Student: The target is a bacterial DUF493 domain-containing protein, with this sequence: MNKENNINKAPNPEEFYKKLHTQLEDHHNFPEDYTFKFIIENNPSLLTDIYKVFDETKNTFSTRESSNGKYISCTIVAFVLDAEHVIRLYKETAKIDGVIML

The starting minibinder is: QPESLRELIEVELDGYDDDALFEFAEFAAFFLSHPSAPAETTERILAELERVARRRGSTRLARRIRRALQ

The predicted pose of the binder on its target:
């Protein structure tokens, strides 16, 4: 398998999540704790919106602020049931403007 | 501001060995290709991942990240 594949086009959302689903099933043994990482500009309403997406899960929510306070890194370790659960959480988070998924 | 974002990325990557760094960068490049990702911030995150990879002497990772920025 060529791990140097060129990302010369952004996939459409459907294709993106199909690839993610395959990767999740290949590399995980659900149910398990899964780590989500996000970066946002420091806006308290964005943190609240992310928190609400994950409120359905048993999770640990932590943040780290940049030294000048402009950005926040969010780390959420959530107990997830399967790959589709992970993808649904990513899709809900993607609806929030200004959230960078990592 | 690039210095502030660089700091966050460096802290997030602290303690990653080379294998973990490669895996993280591949996952991040994949997610940052999402159509709704903020382009300016996405480019800055990928550039910082390339900088960390180069600092560790990982030419393959640095090249892959550079391609994702095109």
């Amino acid at each position: 398998m060529n791990k140097e594949n060129n990302i010369n086009k952004a996939p459409n959302p459907e294709e993106f999540y199909k690839k993610l689903h395959t990767q999740l099933e290949d590399h995980h043994n659900f149910p398990e704790d899964y780590t989500f990482k996000f970066i946002i500009e420091n806006n308290p309403s964005l943190l609240t919106d992310i928190y609400k997406v994950f409120d359905e899960t048993k999770n640990t929510f932590s943040t780290r602020e940049s030294s000048n306070g402009k950005y926040i890194s969010c780390t959420i370790v959530a107990f997830v049931l399967d790959a589709e659960h992970v993808i649904r959480l990513y899709k809900e988070t993607a609806k929030i403007d200004g959230v960078i998924m990592l | 501001q690039p210095e502030s974002l660089r700091e966050l990325i460096e802290v997030e990557l602290d303690g990653y060995d080379d294998d973990a760094l490669f895996e993280f960068a591949e996952f991040a490049a994949f997610f940052l290709s999402h159509p709704s990702a903020p382009a300016e911030t996405t480019e800055r995150i990928l550039a910082e991942l390339e900088r960390v990879a180069r600092r560790r002497g990982s030419t393959r990772l640095a090249r892959r990240i550079r391609r994702a920025l095109q």

Tutor: All structures and effects here are computed predictions, and none comes from a binding measurement.

Student: What does E40S do to the starting design?

Tutor: It is predicted to diminish binding. E40, in the binder's third helix, has no steady contact with the target, yet with serine the complex cannot be modelled reliably. The contacts don't explain this, though serine may support the helix less well.

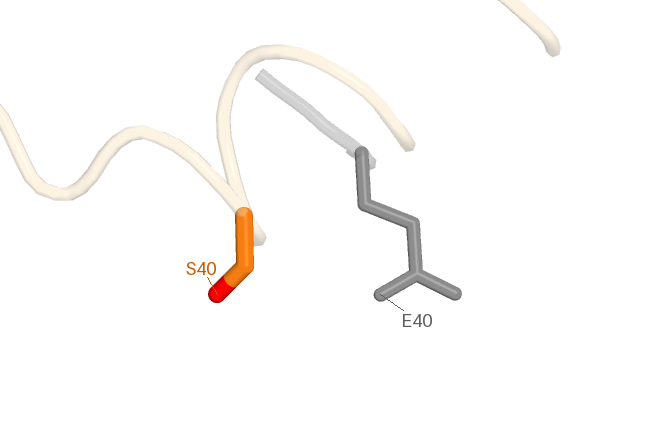
Close-up of E40S, with the old side chain gray and the new one orange; target residues, blue in these views, are too distant to appear. Each close-up shows one of several predicted models, with close polar atoms joined by dashes; the text follows the consensus of the predictions, so the two can differ.

Student: And A28L, in the second helix?

Tutor: Predicted binding diminishes. The alanine only grazes target L102, and the leucine variant has no dependable placement. There may be too little room for a larger side chain.

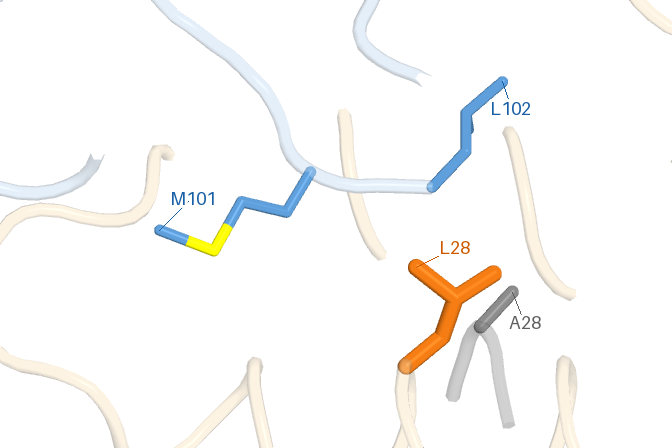
A28L beside target M101 and L102.

Student: What about E7L, in the first helix?

Tutor: That is expected to diminish binding. E7 rests against target S67 and hydrogen-bonds to it. Leucine's side chain cannot make that bond, which may be why its pose is uncertain.

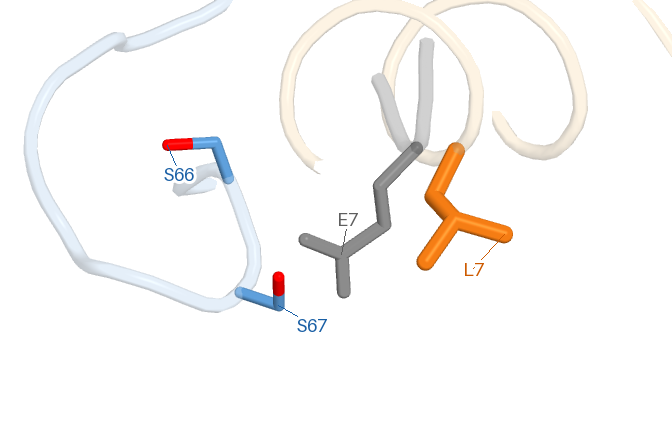
E7L with target S66 and S67.

Student: How does I45F fare?

Tutor: It diminishes predicted binding. From the third helix, I45 lies against target I100 and L102. Phenylalanine is also hydrophobic, but no trustworthy pose emerges, suggesting that its rigid ring fits poorly.

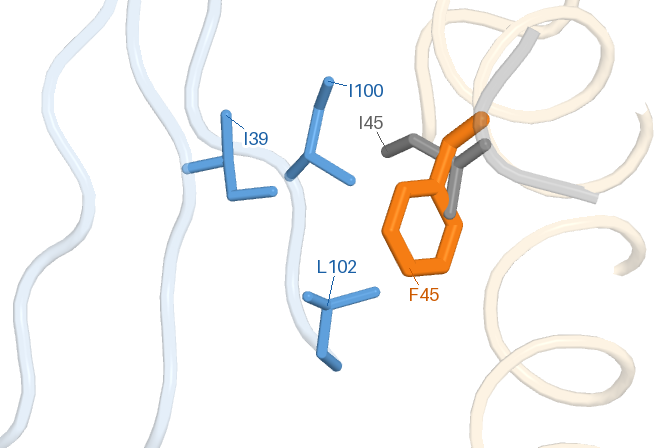
I45F laid onto the earlier pose, near target I39, I100 and L102.

Student: What happens with L8Q?

Tutor: Binding is predicted to diminish. L8, in the first helix, nestles among target R64, S66, Y71, I72 and S73. Glutamine leaves the docking unresolved. Although several neighbours are polar, this spot seems to want a nonpolar side chain.

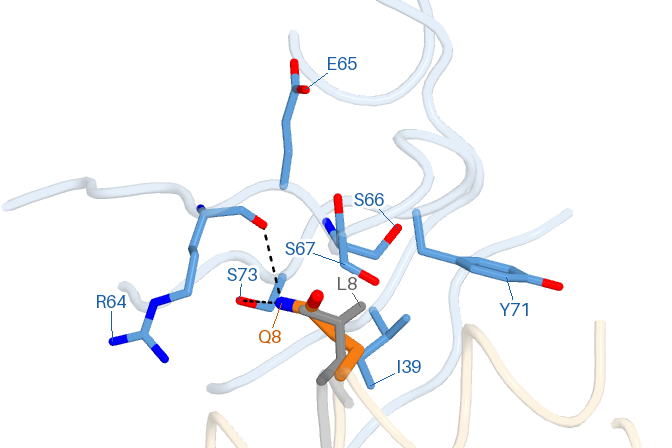
L8Q among target residues including R64, S66, Y71 and S73.

Student: And L8I?

Tutor: This one is predicted to boost binding, and it becomes the reference. Isoleucine keeps target S66 and S73, trading R64, Y71 and I72 for E65. Elsewhere, binder F27 leaves target Q23, but binder S33, H34 and P35 gain contacts with target A10, K9 and N12, respectively. The benefit may come from how the whole binder settles.

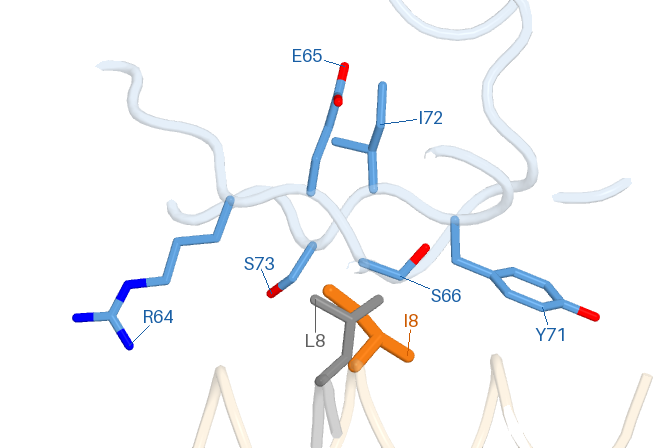
L8I with target R64, E65, S66, Y71, I72 and S73.

Student: What does F31L do on that background?

Tutor: It gives a large predicted boost in binding and joins L8I in the reference. F31, in the second helix, touches target F16, L20, Y90, M101 and L102. Leucine retains Y90, M101 and L102, while binder F27 gains target L20 and Q23. Some hydrogen bonds disappear elsewhere, so I infer that a better hydrophobic fit outweighs them.

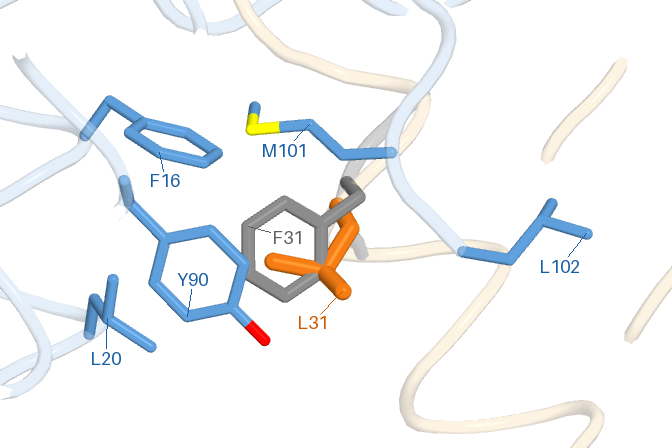
F31L amid target F16, L20, Y90, M101 and L102.

Student: How about G15E?

Tutor: Predicted binding diminishes sharply. G15 sits in the loop after the first helix without a steady target contact, and the variant cannot be placed with confidence. Glycine may permit a backbone turn that glutamate resists.

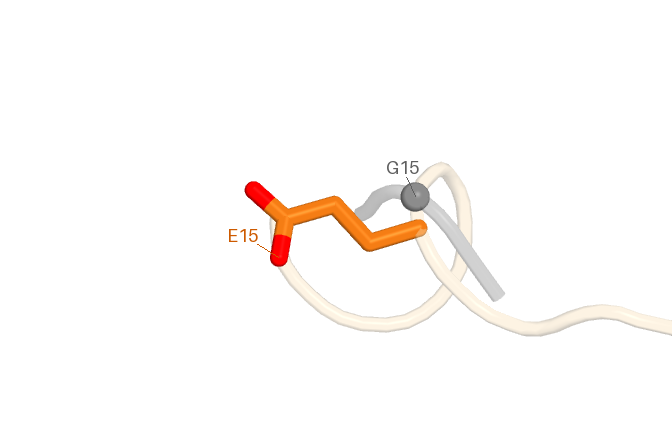
G15E laid onto the earlier pose, with no target residue close enough to show.

Student: And S33Q, at the end of the second helix?

Tutor: It is expected to diminish binding greatly. S33 touches target K9 and shares a backbone hydrogen bond with target A10. Glutamine merely leans on A10, and binder A37 loses its backbone bond to target K9. Binder E12 also leaves its packing against target K37 and gains a bond to target S73. The longer side chain probably keeps the backbones apart.

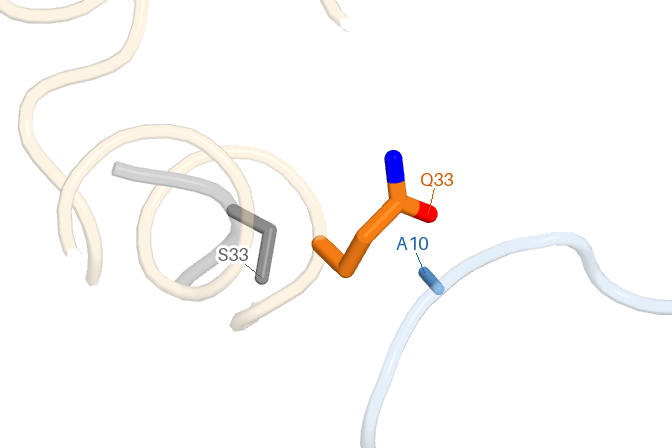
S33Q beside target A10, with the old binder laid onto the new pose.

Student: What does Q1D do at the binder's N-terminus?

Tutor: It strongly diminishes predicted binding. Q1 has no lasting contact with the target, yet aspartate makes the pose unreliable. The contacts offer no explanation.

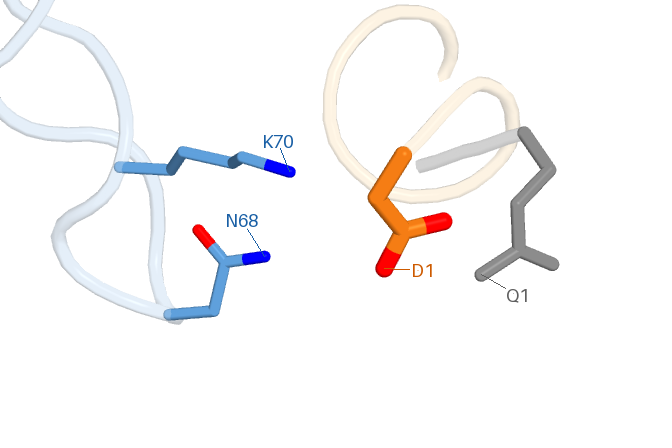
Q1D laid onto the earlier pose, near target N68 and K70.

Student: What about P35V?

Tutor: Binding is predicted to diminish a great deal. P35, in the loop after the second helix, fits against target A10, N12, P13 and F16. Valine yields no convincing complex. Proline's ring probably both shapes the loop and supplies the contact surface.

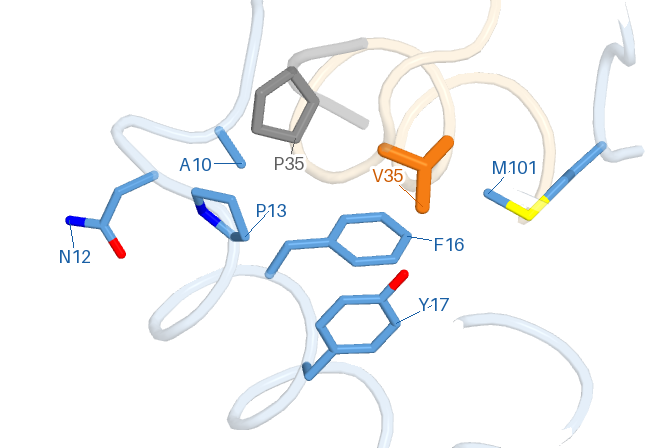
P35V laid onto the earlier pose, near target A10, N12, P13 and F16.

Student: And V11A?

Tutor: That is predicted to boost binding, so the reference is now L8I+F31L+V11A. Both valine and alanine touch target R64, so the contacts don't account for the gain. Alanine favors helices and may steady the first one, or it may simply fit more easily.

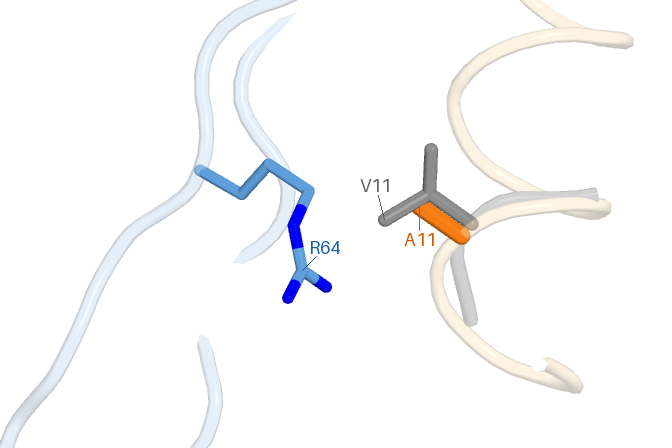
V11A beside target R64.

Student: What comes of L31A?

Tutor: Expected binding diminishes markedly. Alanine still meets target M101 and L102 but no longer reaches Y90. Binder F27 gains target L102, while binder A28 loses it and binder P35 loses target F16. Taken with F31L, this suggests that leucine fills a space where phenylalanine is too bulky and alanine too small.

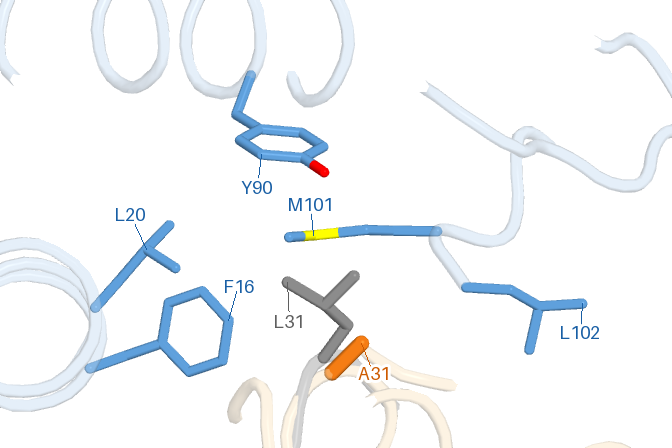
L31A amid target F16, L20, Y90, M101 and L102.

Student: How does G15E behave with V11A present?

Tutor: Again it is predicted to diminish binding greatly. Where glycine has no steady contact, glutamate now forms salt bridges with target K37 and R64, but the pose shifts. Binder I8 and I9 gain contacts, while binder A11, F24 and A28 lose target R64, K37 and L102, respectively. The salt bridges apparently don't make up for the disturbed seating.

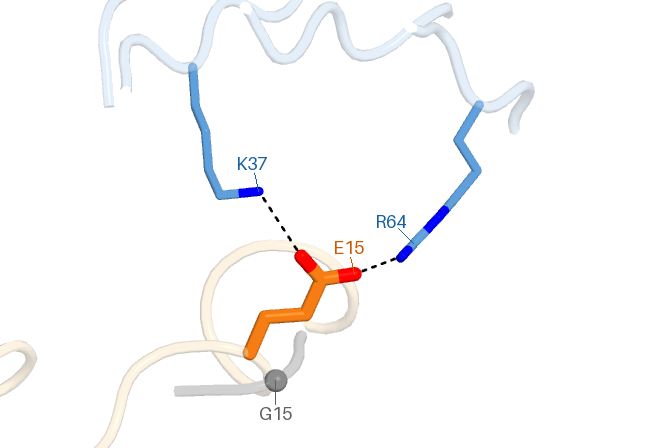
G15E with target K37 and R64, the old binder laid onto the new pose.

Student: And F27Q, in the second helix?

Tutor: It diminishes predicted binding. F27 lies against target L20 and Q23, whereas glutamine only brushes target Y34, T35 and L102. Binder I45 gains target L102, and binder P35 loses target F16. A polar amide is probably a poor replacement for the ring covering L20.

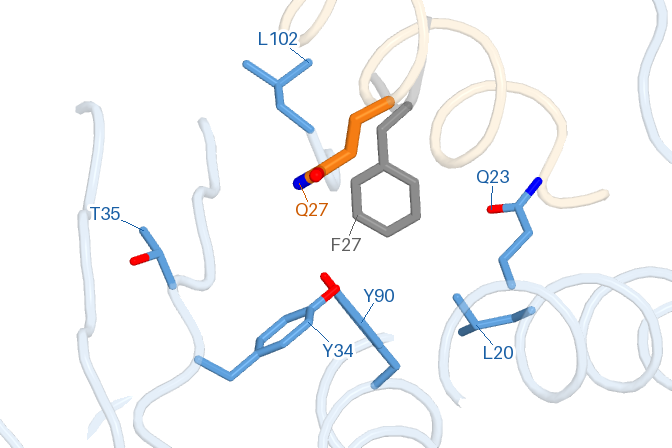
F27Q near target L20, Q23, Y34, T35 and L102.

Student: What about Q1D on the current reference?

Tutor: Here too, predicted binding diminishes steeply. Q1 now grazes target N68 and K70, and with aspartate the placement is uncertain. Such faint contacts hardly explain the effect, especially as a negative charge might seem suited to a nearby lysine.

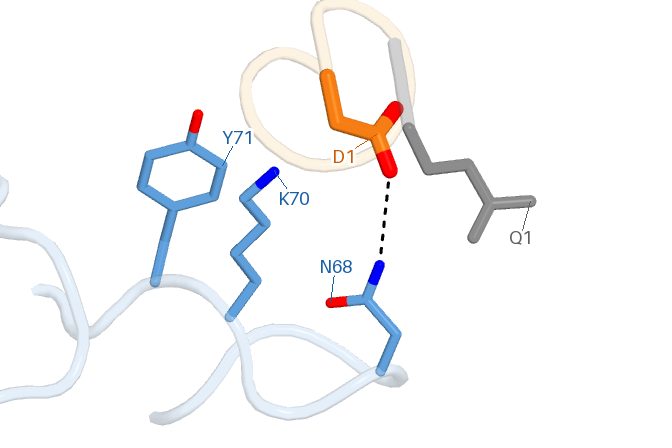
Q1D near target N68, K70 and Y71.

Student: How does F24L turn out?

Tutor: It is predicted to diminish binding severely. F24, in the second helix, contacts both target K37 and L102, and leucine gives no reliable arrangement. The broad ring may be needed to span the lysine's hydrocarbon stem and L102.

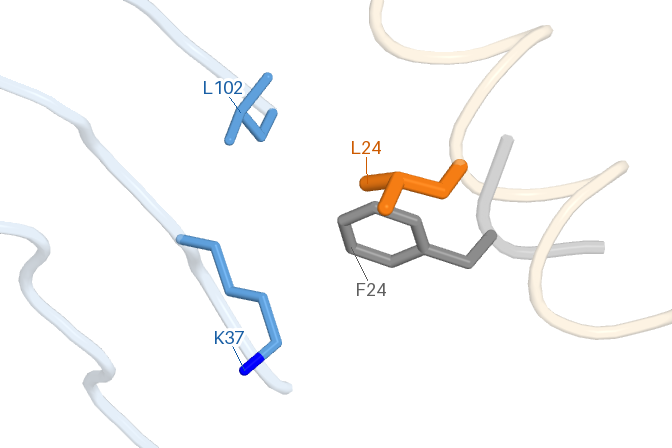
F24L laid onto the earlier pose, beside target K37 and L102.

Student: And A28P?

Tutor: Modelled binding diminishes drastically. A28 sits against target L102 in the reference, and the proline variant has no well-defined pose. Proline lacks the backbone hydrogen a helix needs and probably distorts this one. Together with A28L, that points to a small, helix-friendly residue here.

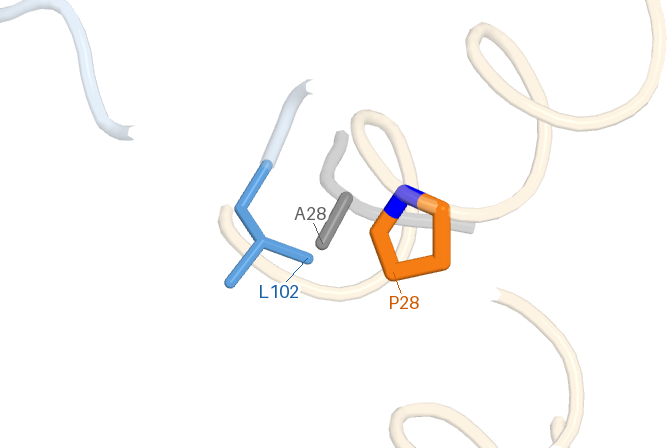
A28P laid onto the earlier pose, beside target L102.

Student: What does F30V do?

Tutor: It is expected to diminish binding. F30, in the second helix, covers target F16, K19 and L20. Valine keeps K19 and L20 and adds Q23, but loses F16. Despite some new contacts elsewhere, giving up that aromatic pairing probably matters more, and binder A28 also slips off target L102.

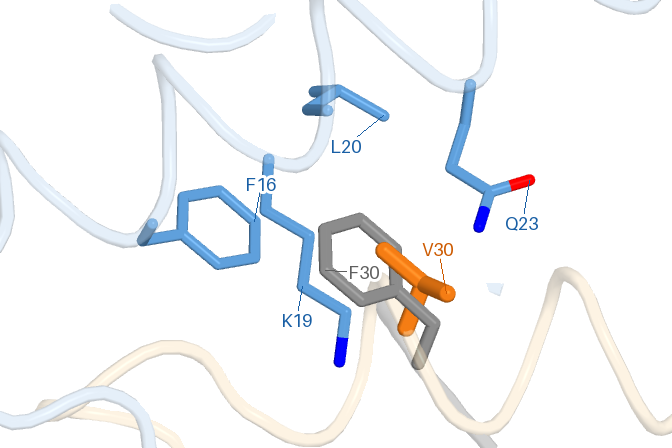
F30V with target F16, K19, L20 and Q23.

Student: Which design is best overall?

Tutor: It is L8I+F31L+V11A, with a confidently modelled interface and a large predicted boost in binding over the start. Its sequence is: QPESLREIIEAELDGYDDDALFEFAEFAAFLLSHPSAPAETTERILAELERVARRRGSTRLARRIRRALQ

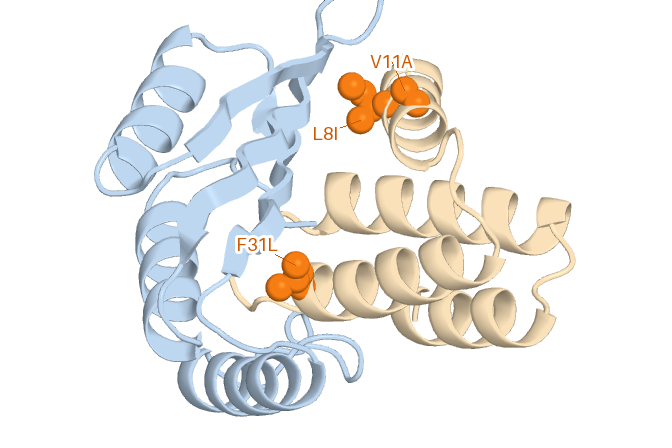
The final complex, with the target pale blue, the binder pale orange and the substituted side chains as orange spheres.

Student: So what does this target want from a binder?

Tutor: The predictions favor a closely fitted, hydrophobic second helix. On the binder, that means aromatic rings at 24, 27 and 30, facing target K37, L20 and F16, respectively. It also means alanine at 28, and a mid-sized leucine at 31 against target Y90, M101 and L102.

Along the target's strands and the adjoining loop, they favor isoleucine at binder position 8, alanine at 11, and a hydrogen-bonding glutamate at 7 for target S67. The binder's small S33 and rigid P35 suit the target's N-terminal stretch, and its I45 suits target I100.

They argue against polar replacements at binder positions 8 and 27, extra bulk at 28, 33 and 45, proline at 28, and smaller side chains at 24 and 30. They also favor keeping binder Q1, G15 and E40 despite little or no target contact, even where a substitution adds salt bridges, as G15E can.